The target is ribosome-binding factor A from Planctomycetota, a protein that helps the small ribosomal subunit mature. Its site here combines one face of a helix with the neighbouring strands.

Target sequence: MNPYRREKMASTIRTVLAGAIGQLNDPRIEPLTSVTRVEVSADLLAARVYVVVHGARGVVTRTLAGLRSASGHLQRMLASELQVRQCPRVSFELDEAFIEAQETLRLIASNKTQGEERAPGEAGGEVIAGAEADDPSAEGSSG

Starting binder, a three-helix miniprotein: SPNFPPEYRRFGEELEEVMLDAAKDGLEKGIEIFELMMERFGDYPLLRDVITQAFIDMLKKYLAQ

This is the structural model for those sequences.
Amino acid sequence: MNPYRREKMASTIRTVLAGAIGQLNDPRIEPLTSVTRVEVSADLLAARVYVVVHGARGVVTRTLAGLRSASGHLQRMLASELQVRQCPRVSFELDEAFIEAQETLRLIASNKTQGEERAPGEAGGEVIAGAEADDPSAEGSSG
Amino acid sequence: SPNFPPEYRRFGEELEEVMLDAAKDGLEKGIEIFELMMERFGDYPLLRDVITQAFIDMLKKYLAQ
Repeated sequence: MNPYRREKMASTIRTVLAGAIGQLNDPRIEPLTSVTRVEVSADLLAARVYVVVHGARGVVTRTLAGLRSASGHLQRMLASELQVRQCPRVSFELDEAFIEAQETLRLIASNKTQGEERAPGEAGGEVIAGAEADDPSAEGSSG
Repeated sequence: SPNFPPEYRRFGEELEEVMLDAAKDGLEKGIEIFELMMERFGDYPLLRDVITQAFIDMLKKYLAQ
């Protein structure tokens, strides 16, 4: 079997698409969007591209729409780089578990950085998460 | 050793630092963070592996101090 071929192809696709996405200049795509991992099917004809998008739900939705709208262009760029007869068909998905893991780690680190006061003898319970995770209210400027 | 995707590797490095910093107040504090992350994300094979490696790396540094 060819486990190296799937992993090698996945790695190449990740690298190529990470660069190509950064060059799209599509205003729907959040600029810090990154490709975290790629899963290639056993027959090498399909690739799931997992991404992390920074921002509120509306930014995430718009970014995925931009990536999916650009999928034909990205597919052609990938085919050119791979120089294969059948380039895997690319689909974009959020890396939801990784995003949640990043958020959890940020909350843990934030609690330690805030250094919740440890008054000896204080009966106060530890507040693990007191911050509301709302998007910032309106942008500060209107252009 | 496992070759993590770059974003997962950066996450692992950050987790290691957070656990090691917590361990300065007692190793149990670093272990609590590891257990919380494994409880929440241990069913995802790639995350499980990254979290486990971060814990191993934290322990190595803790014992070297």

The target's strands contribute Ser34 through Arg37, a loop supplies Asp95, and the helical face runs from Ala97 to Glu116. Every structure and outcome here is computed, not measured. Each candidate makes swaps in the current lead, initially the starting binder.

Binder Glu7 rests against target Thr36 and Phe98, while binder Tyr8 hydrogen-bonds to Arg37 and Asp95. How would you describe the impact of E7Q/Y8K on binding?

Prediction: Strongly negative. The binder shifts, Gln7 reaches target Ser34 and His54, and Lys8 only grazes Phe98. Losing the tyrosine's bonds is a plausible cause, though neither swap is tested alone.

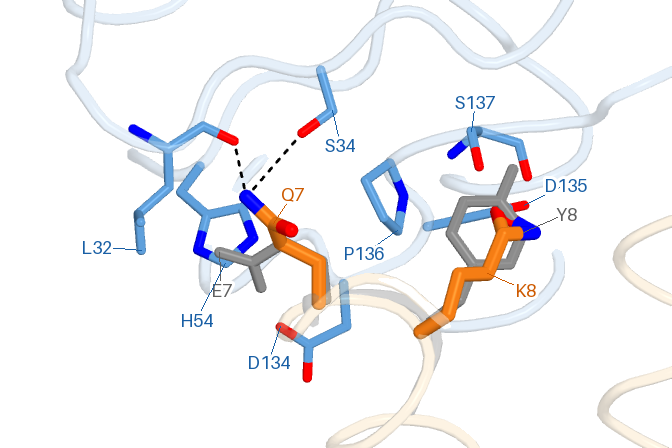
E7Q/Y8K with target Ser34 and His54; old side chains are gray, new ones orange and target residues blue. Dashes in these pictures mark polar contacts in a single prediction; a bond that most other predictions lack is treated as absent in the text.

Binder Leu15 lies against target Leu105, while binder Glu14 and Leu46 brush Leu105 and Arg37, respectively. Is E14Q/L15R/L46A going to bind the target worse?

Prediction: Yes, far worse. No reliable pose emerges. Placing a charged arginine against a hydrophobic leucine may be part of the trouble.

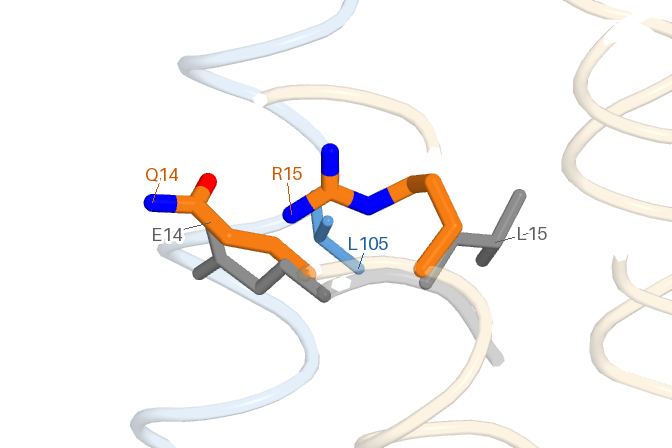
L15R and E14Q, overlaid on the earlier pose, with target Leu105.

Binder Leu47 touches target Ala97, Phe98 and Ala101. Would L47F be preferred over the current lead?

Prediction: No; neither binds better. The ring meets the same residues, suggesting that either hydrophobic shape fits.

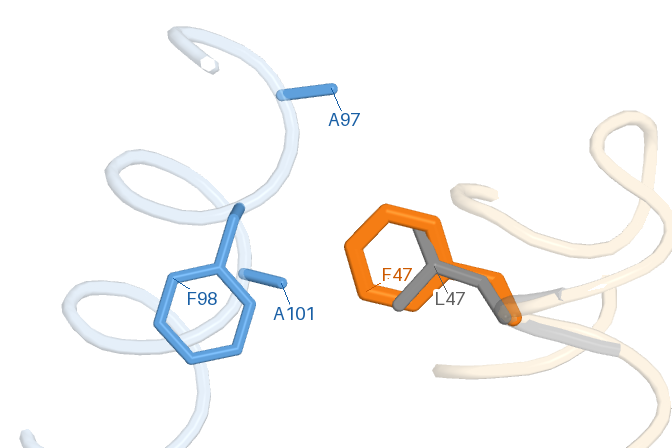
L47F with target Ala97, Phe98 and Ala101.

Binder Phe41 covers target Glu100, Ala101 and Thr104. If F41H were made, would you call the result a stronger or weaker binder?

Prediction: Neither; comparable to before. Histidine keeps those contacts and hydrogen-bonds to Thr104, perhaps just repaying the cost of burying a polar ring.

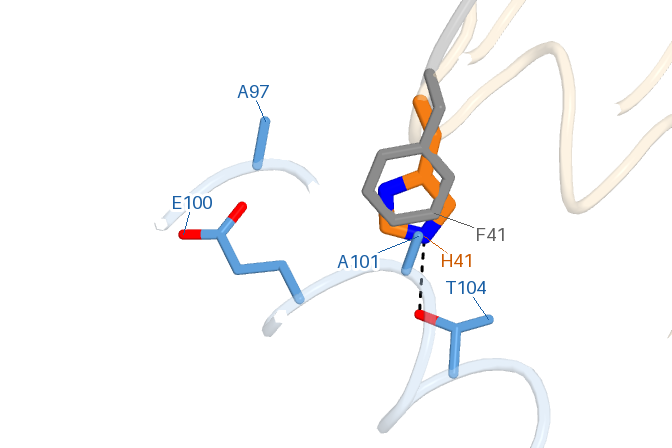
F41H with target Glu100, Ala101 and Thr104.

Tyr44, in a binder loop, leans on target Ala97. Suppose Y44N were introduced: what would happen to binding?

Prediction: Probably little change. Asparagine hardly reaches Ala97, so the ring's contact seems dispensable.

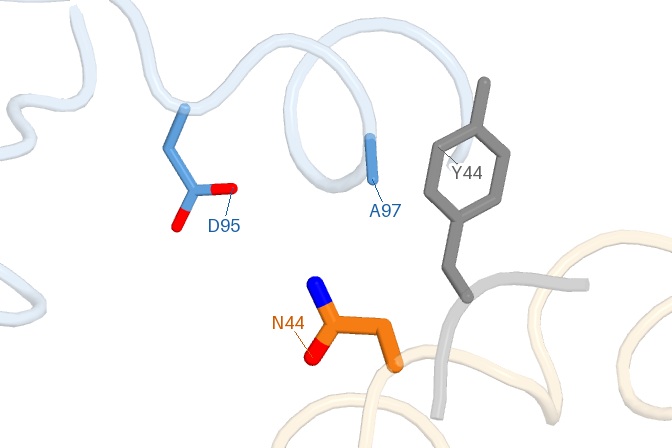
Y44N with target Asp95 and Ala97.

Binder Glu16 has no steady partner, Tyr44 meets target Ala97, and Leu46 grazes target Arg37. How would you describe the impact of E16A/Y44K/L46I?

Prediction: Positive, most likely, and this candidate becomes the lead. Ala16 stays off the target, Lys44 keeps the Ala97 contact, and Ile46 settles against Arg37. That closer fit may help, but the swaps cannot be credited separately.

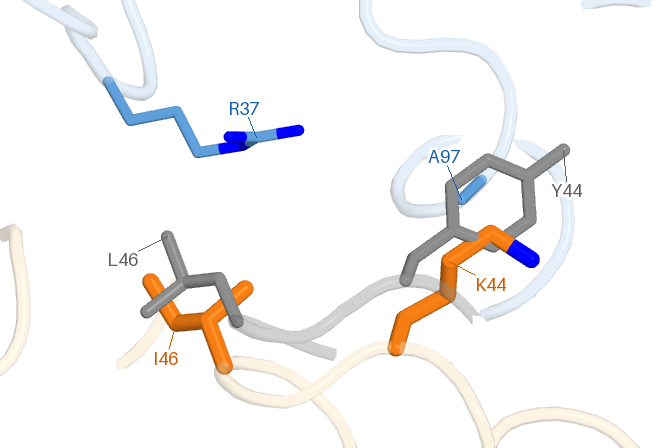
Y44K and L46I with target Arg37 and Ala97.

Binder Tyr8 bonds to target Arg37 and Asp95, and Phe41 covers target Glu100, Ala101 and Thr104. Is Y8Q/F41Q going to bind worse?

Prediction: Yes, much worse. Gln8 bonds to the backbone of target Thr36 but loses Arg37 and Asp95, while Gln41 loses Thr104. Flexible amides seem poor replacements for this pair of rings.

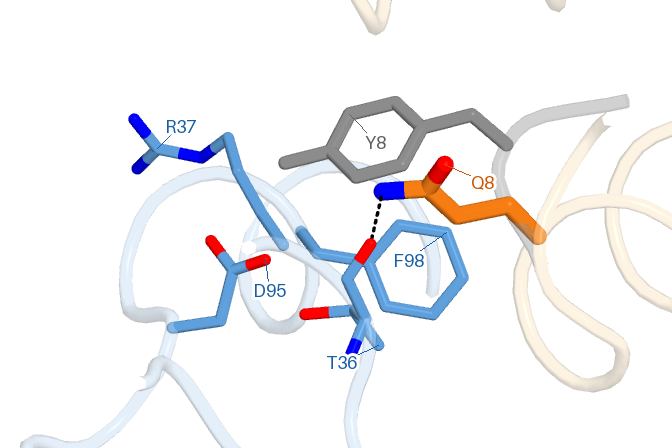
Y8Q with target Thr36, Arg37, Asp95 and Phe98.

Binder Glu7 touches target Thr36 and Phe98, and Ile33, on the binder's second helix, touches Ile108. Would E7R/I33M be preferred over the current lead?

Prediction: Yes, it binds better, and both swaps carry forward. Those contacts persist, Arg7 adds a hydrogen bond to target Ser34, and binder Ala22 meets target Lys112. Either swap could be responsible.

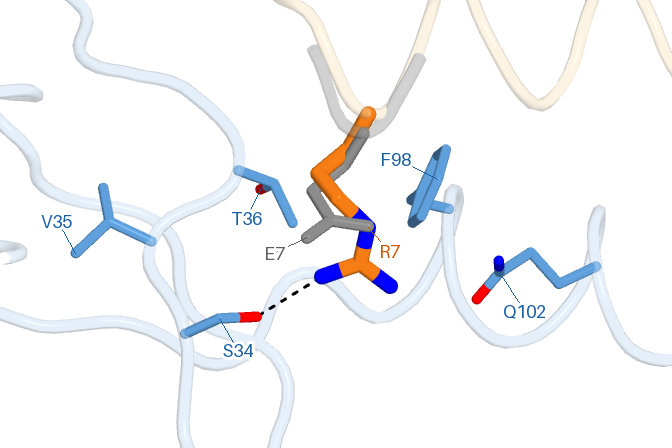
E7R with target Ser34, Thr36 and Phe98.

Ile46, on the binder's third helix, rests on target Arg37. Would I46V make a stronger or weaker binder?

Prediction: Neither. Valine still reaches Arg37, so a smaller branched side chain apparently suffices.

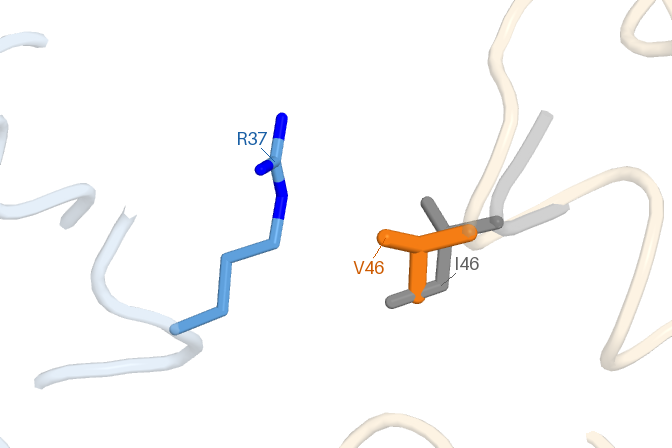
I46V with target Arg37.

Binder Arg7 bonds to target Ser34, Asp21 grazes target Lys112, and Arg40 forms a salt bridge with target Glu100. Suppose R7E/D21E/R40K were introduced: what would happen to binding?

Prediction: It would likely weaken sharply. Glu7 retains the Ser34 bond, but Glu21 has no steady partner, Lys40 lacks the salt bridge, and binder Pro6 leaves target Arg14. The lost bridge or the charge reversal may contribute.

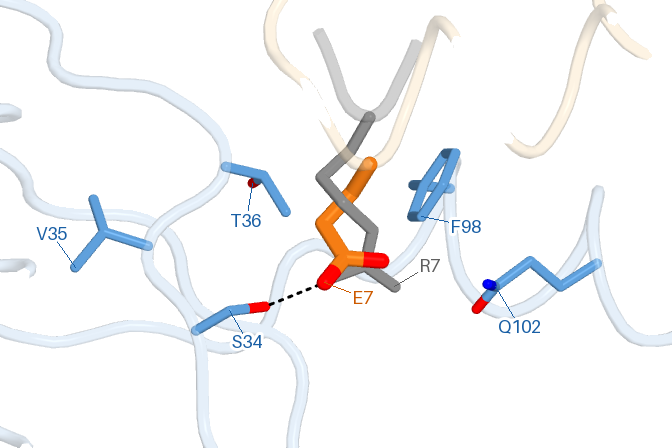
R7E with target Ser34, Thr36 and Phe98.

Take the same two binder arginines, paired with target Ser34 and Glu100, along with Ile46 against target Arg37. How would you describe the impact of R7E/R40K/I46P?

Prediction: Strongly negative. Glu7 bonds to target Ser34 and His54, but the salt bridge disappears again and Pro46 leaves Arg37. Suspicion falls on the repeated R7E/R40K pair, though proline may add its own cost.

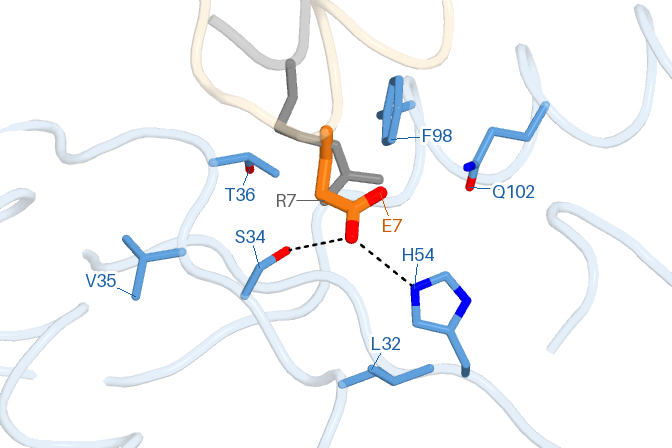
R7E with target Ser34, His54 and Phe98.

Pro5, in the loop before the binder's first helix, touches target Arg37. Is P5S going to bind worse?

Prediction: Yes, worse. Ser5 makes a backbone-to-backbone hydrogen bond with target Thr36, but the pose shifts, parting binder Pro6 from Arg14 and binder Arg7 from Thr36. Proline's rigidity probably helps position this segment.

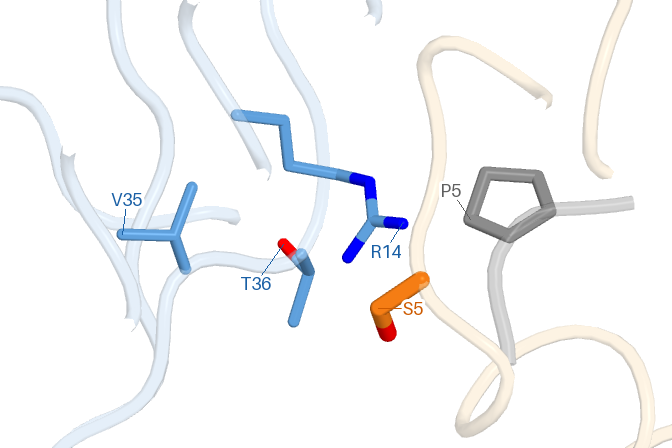
P5S with target Arg14, Val35 and Thr36.

Binder Tyr8 bonds to target Arg37 and Asp95, Phe11 sits among target Phe98, Ala101, Gln102 and Leu105, and Met33 meets target Ile108. Would Y8V/F11Y/M33V be preferred over the current lead?

Prediction: No, the lead binds far better. Val8 keeps only Phe98, while Tyr11 adds a bond to the Ala101 backbone and Val33 still reaches Ile108. Once again a large loss accompanies the removal of Tyr8, making it the likeliest cause.

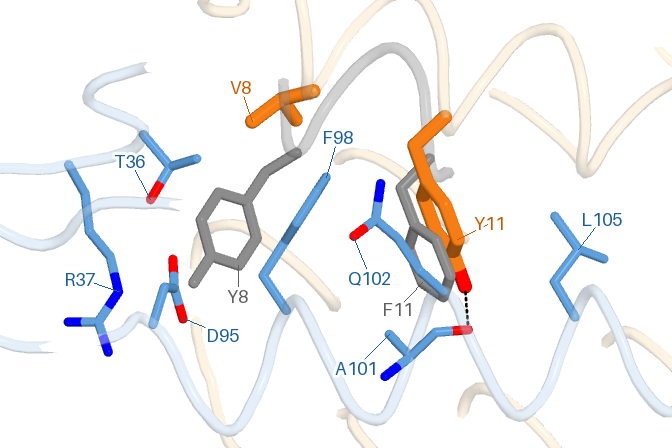
F11Y and Y8V with target Arg37, Asp95, Phe98, Ala101 and Leu105.

In the current lead, Leu47 touches target Ala97 and Ala101. In this setting, would L47F make a stronger or weaker binder?

Prediction: Neither; comparable to before. Phenylalanine also reaches target Phe98, but an extra contact need not bring a gain.

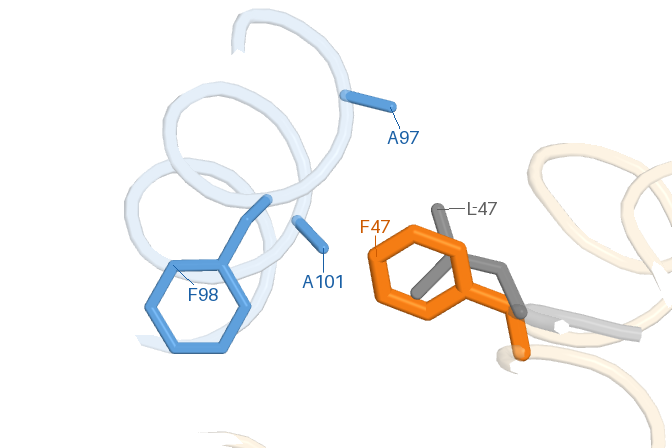
L47F with target Ala97, Phe98 and Ala101.

Binder Arg7 bonds to target Ser34 and lies along Thr36 and Phe98. Suppose R7M were introduced: what would happen to binding?

Prediction: It would likely improve, and this candidate becomes the lead. Methionine gives up the hydrogen bond but lies against all three residues. A flexible, uncharged chain may suit this spot because it can cover Phe98 without drawing a charge out of water.

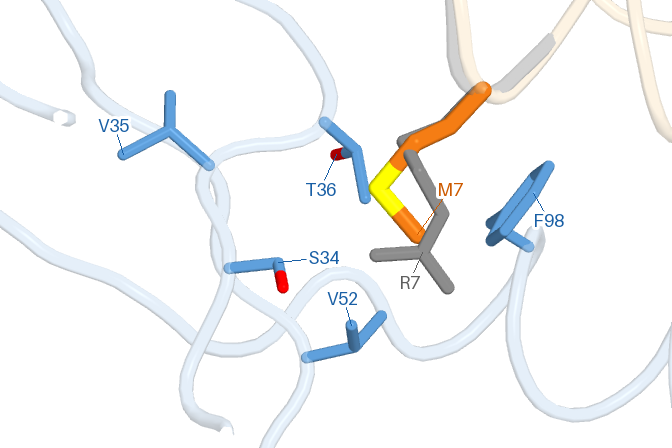
R7M with target Ser34, Thr36 and Phe98.

Binder Pro5 and Ile46 both touch target Arg37, and binder Leu36 rests on target Ile108. How would you describe the impact of P5I/L36W/I46P?

Prediction: Strongly negative. Ile5 moves to target Thr36, Trp36 adds target Thr104, and Pro46 stays on Arg37, but the pose shifts and binder Tyr8 loses its Arg37 bond. The shift echoes P5S, hinting that the missing Pro5 contributes.

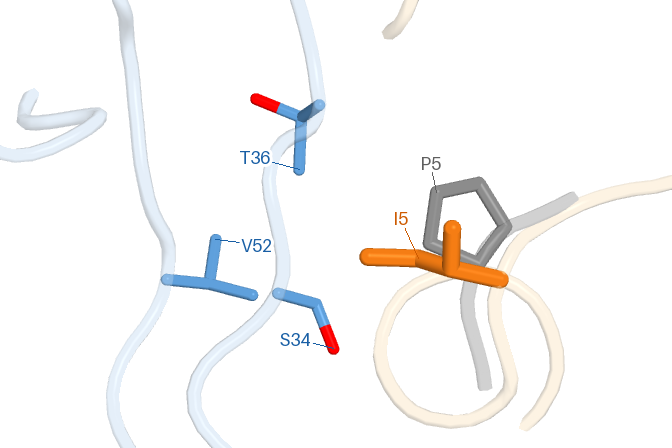
P5I with target Ser34, Thr36 and Val52.

Along the binder's first helix, Glu14 brushes target Leu105, Asp21 sits near the like charge of target Glu116, and Asp25 forms a salt bridge with target Lys112. Is E14P/D21N/D25T going to bind worse?

Prediction: Yes, far worse. The binder cannot be placed with any certainty. A proline in mid-helix probably distorts the main binding surface, and threonine cannot form the salt bridge.

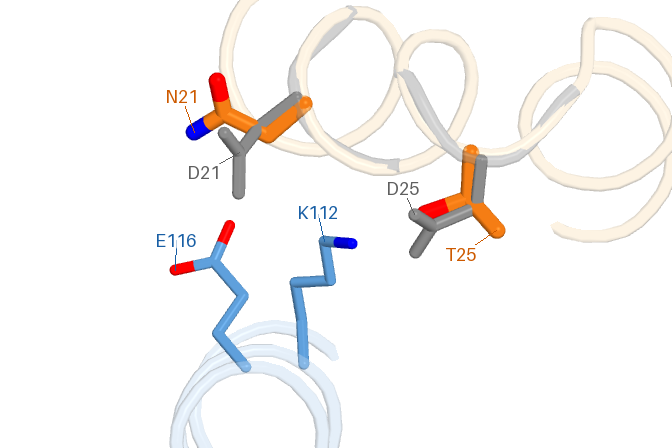
D25T and D21N, overlaid on the earlier pose, with target Lys112 and Glu116.

Binder Arg10 has no lasting contact, and Arg40 now only grazes target Thr104. Would R10D/R40H be preferred over the current lead?

Prediction: No; neither binds better. Neither new residue engages the target steadily. With the Glu100 salt bridge already absent from this lead, there seems little to lose.

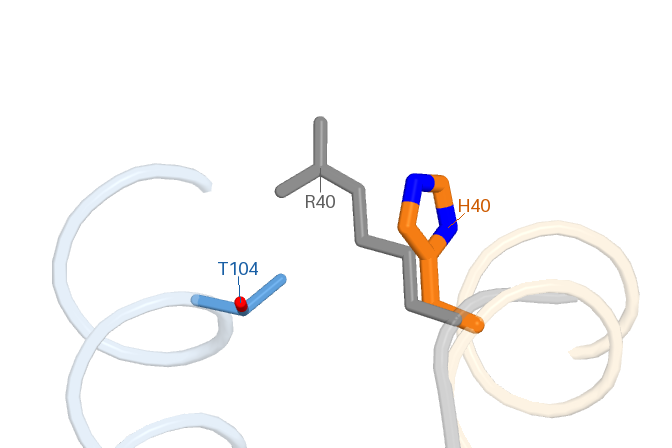
R40H with target Thr104.

Leu15, midway along the binder's first helix, lies against target Leu105. If L15A were made, would you call the result a stronger or weaker binder?

Prediction: Weaker. Alanine still touches Leu105, though binder Phe41 parts from target Glu100. A lone methyl group probably fills this hydrophobic space less well than leucine.

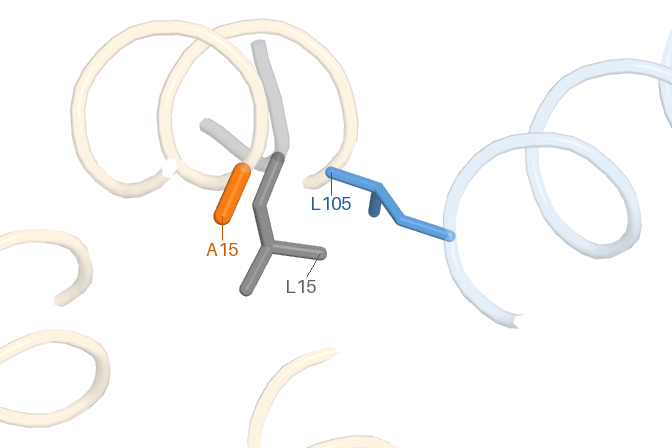
L15A with target Leu105.

The best design overall is the lead produced by R7M. Relative to the start it carries E7M/E16A/I33M/Y44K/L46I, and it is predicted to bind far better, with a confidently modelled interface.

Final binder: SPNFPPMYRRFGEELAEVMLDAAKDGLEKGIEMFELMMERFGDKPILRDVITQAFIDMLKKYLAQ

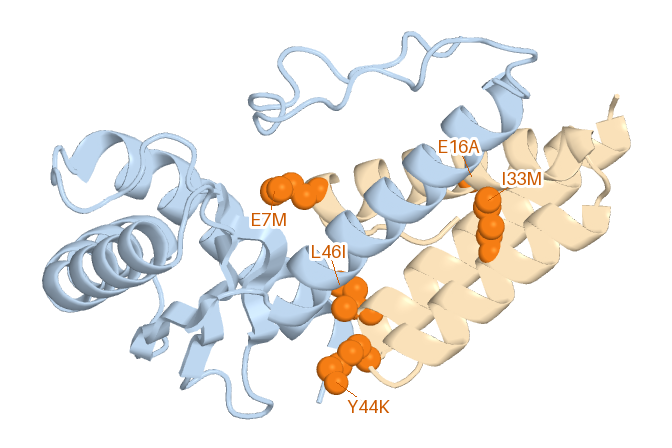
The final complex, with the target pale blue, the binder pale orange and the side chains that differ from the start as orange spheres.

What, then, does this target want? The predictions favor a binder whose first helix carries the interface. They favor tyrosine at position 8, its ring on target Phe98 and its hydroxyl bonded to Arg37 and Asp95; every candidate lacking it fares far worse, though always alongside other swaps. Beside it they prefer methionine to arginine at position 7, with proline at 5 apparently setting the pose. Farther along, binder Phe11, Leu15 and Val18 cover target Leu105, and position 15 does better with leucine's bulk than with alanine.

The supporting positions look more forgiving. The predictions accept phenylalanine or histidine at binder position 41, isoleucine or valine at 46, and leucine or phenylalanine at 47, while hydrophobic Met33 and Leu36 cover target Ile108. They disfavor replacing Pro5 or shrinking Leu15. On the less direct evidence of combined swaps, they also caution against glutamate at 7, arginine at 15 and new prolines in the binder's helices. Throughout, an added hydrogen bond is a poor guide to predicted binding; close packing in an undisturbed pose appears to count for more.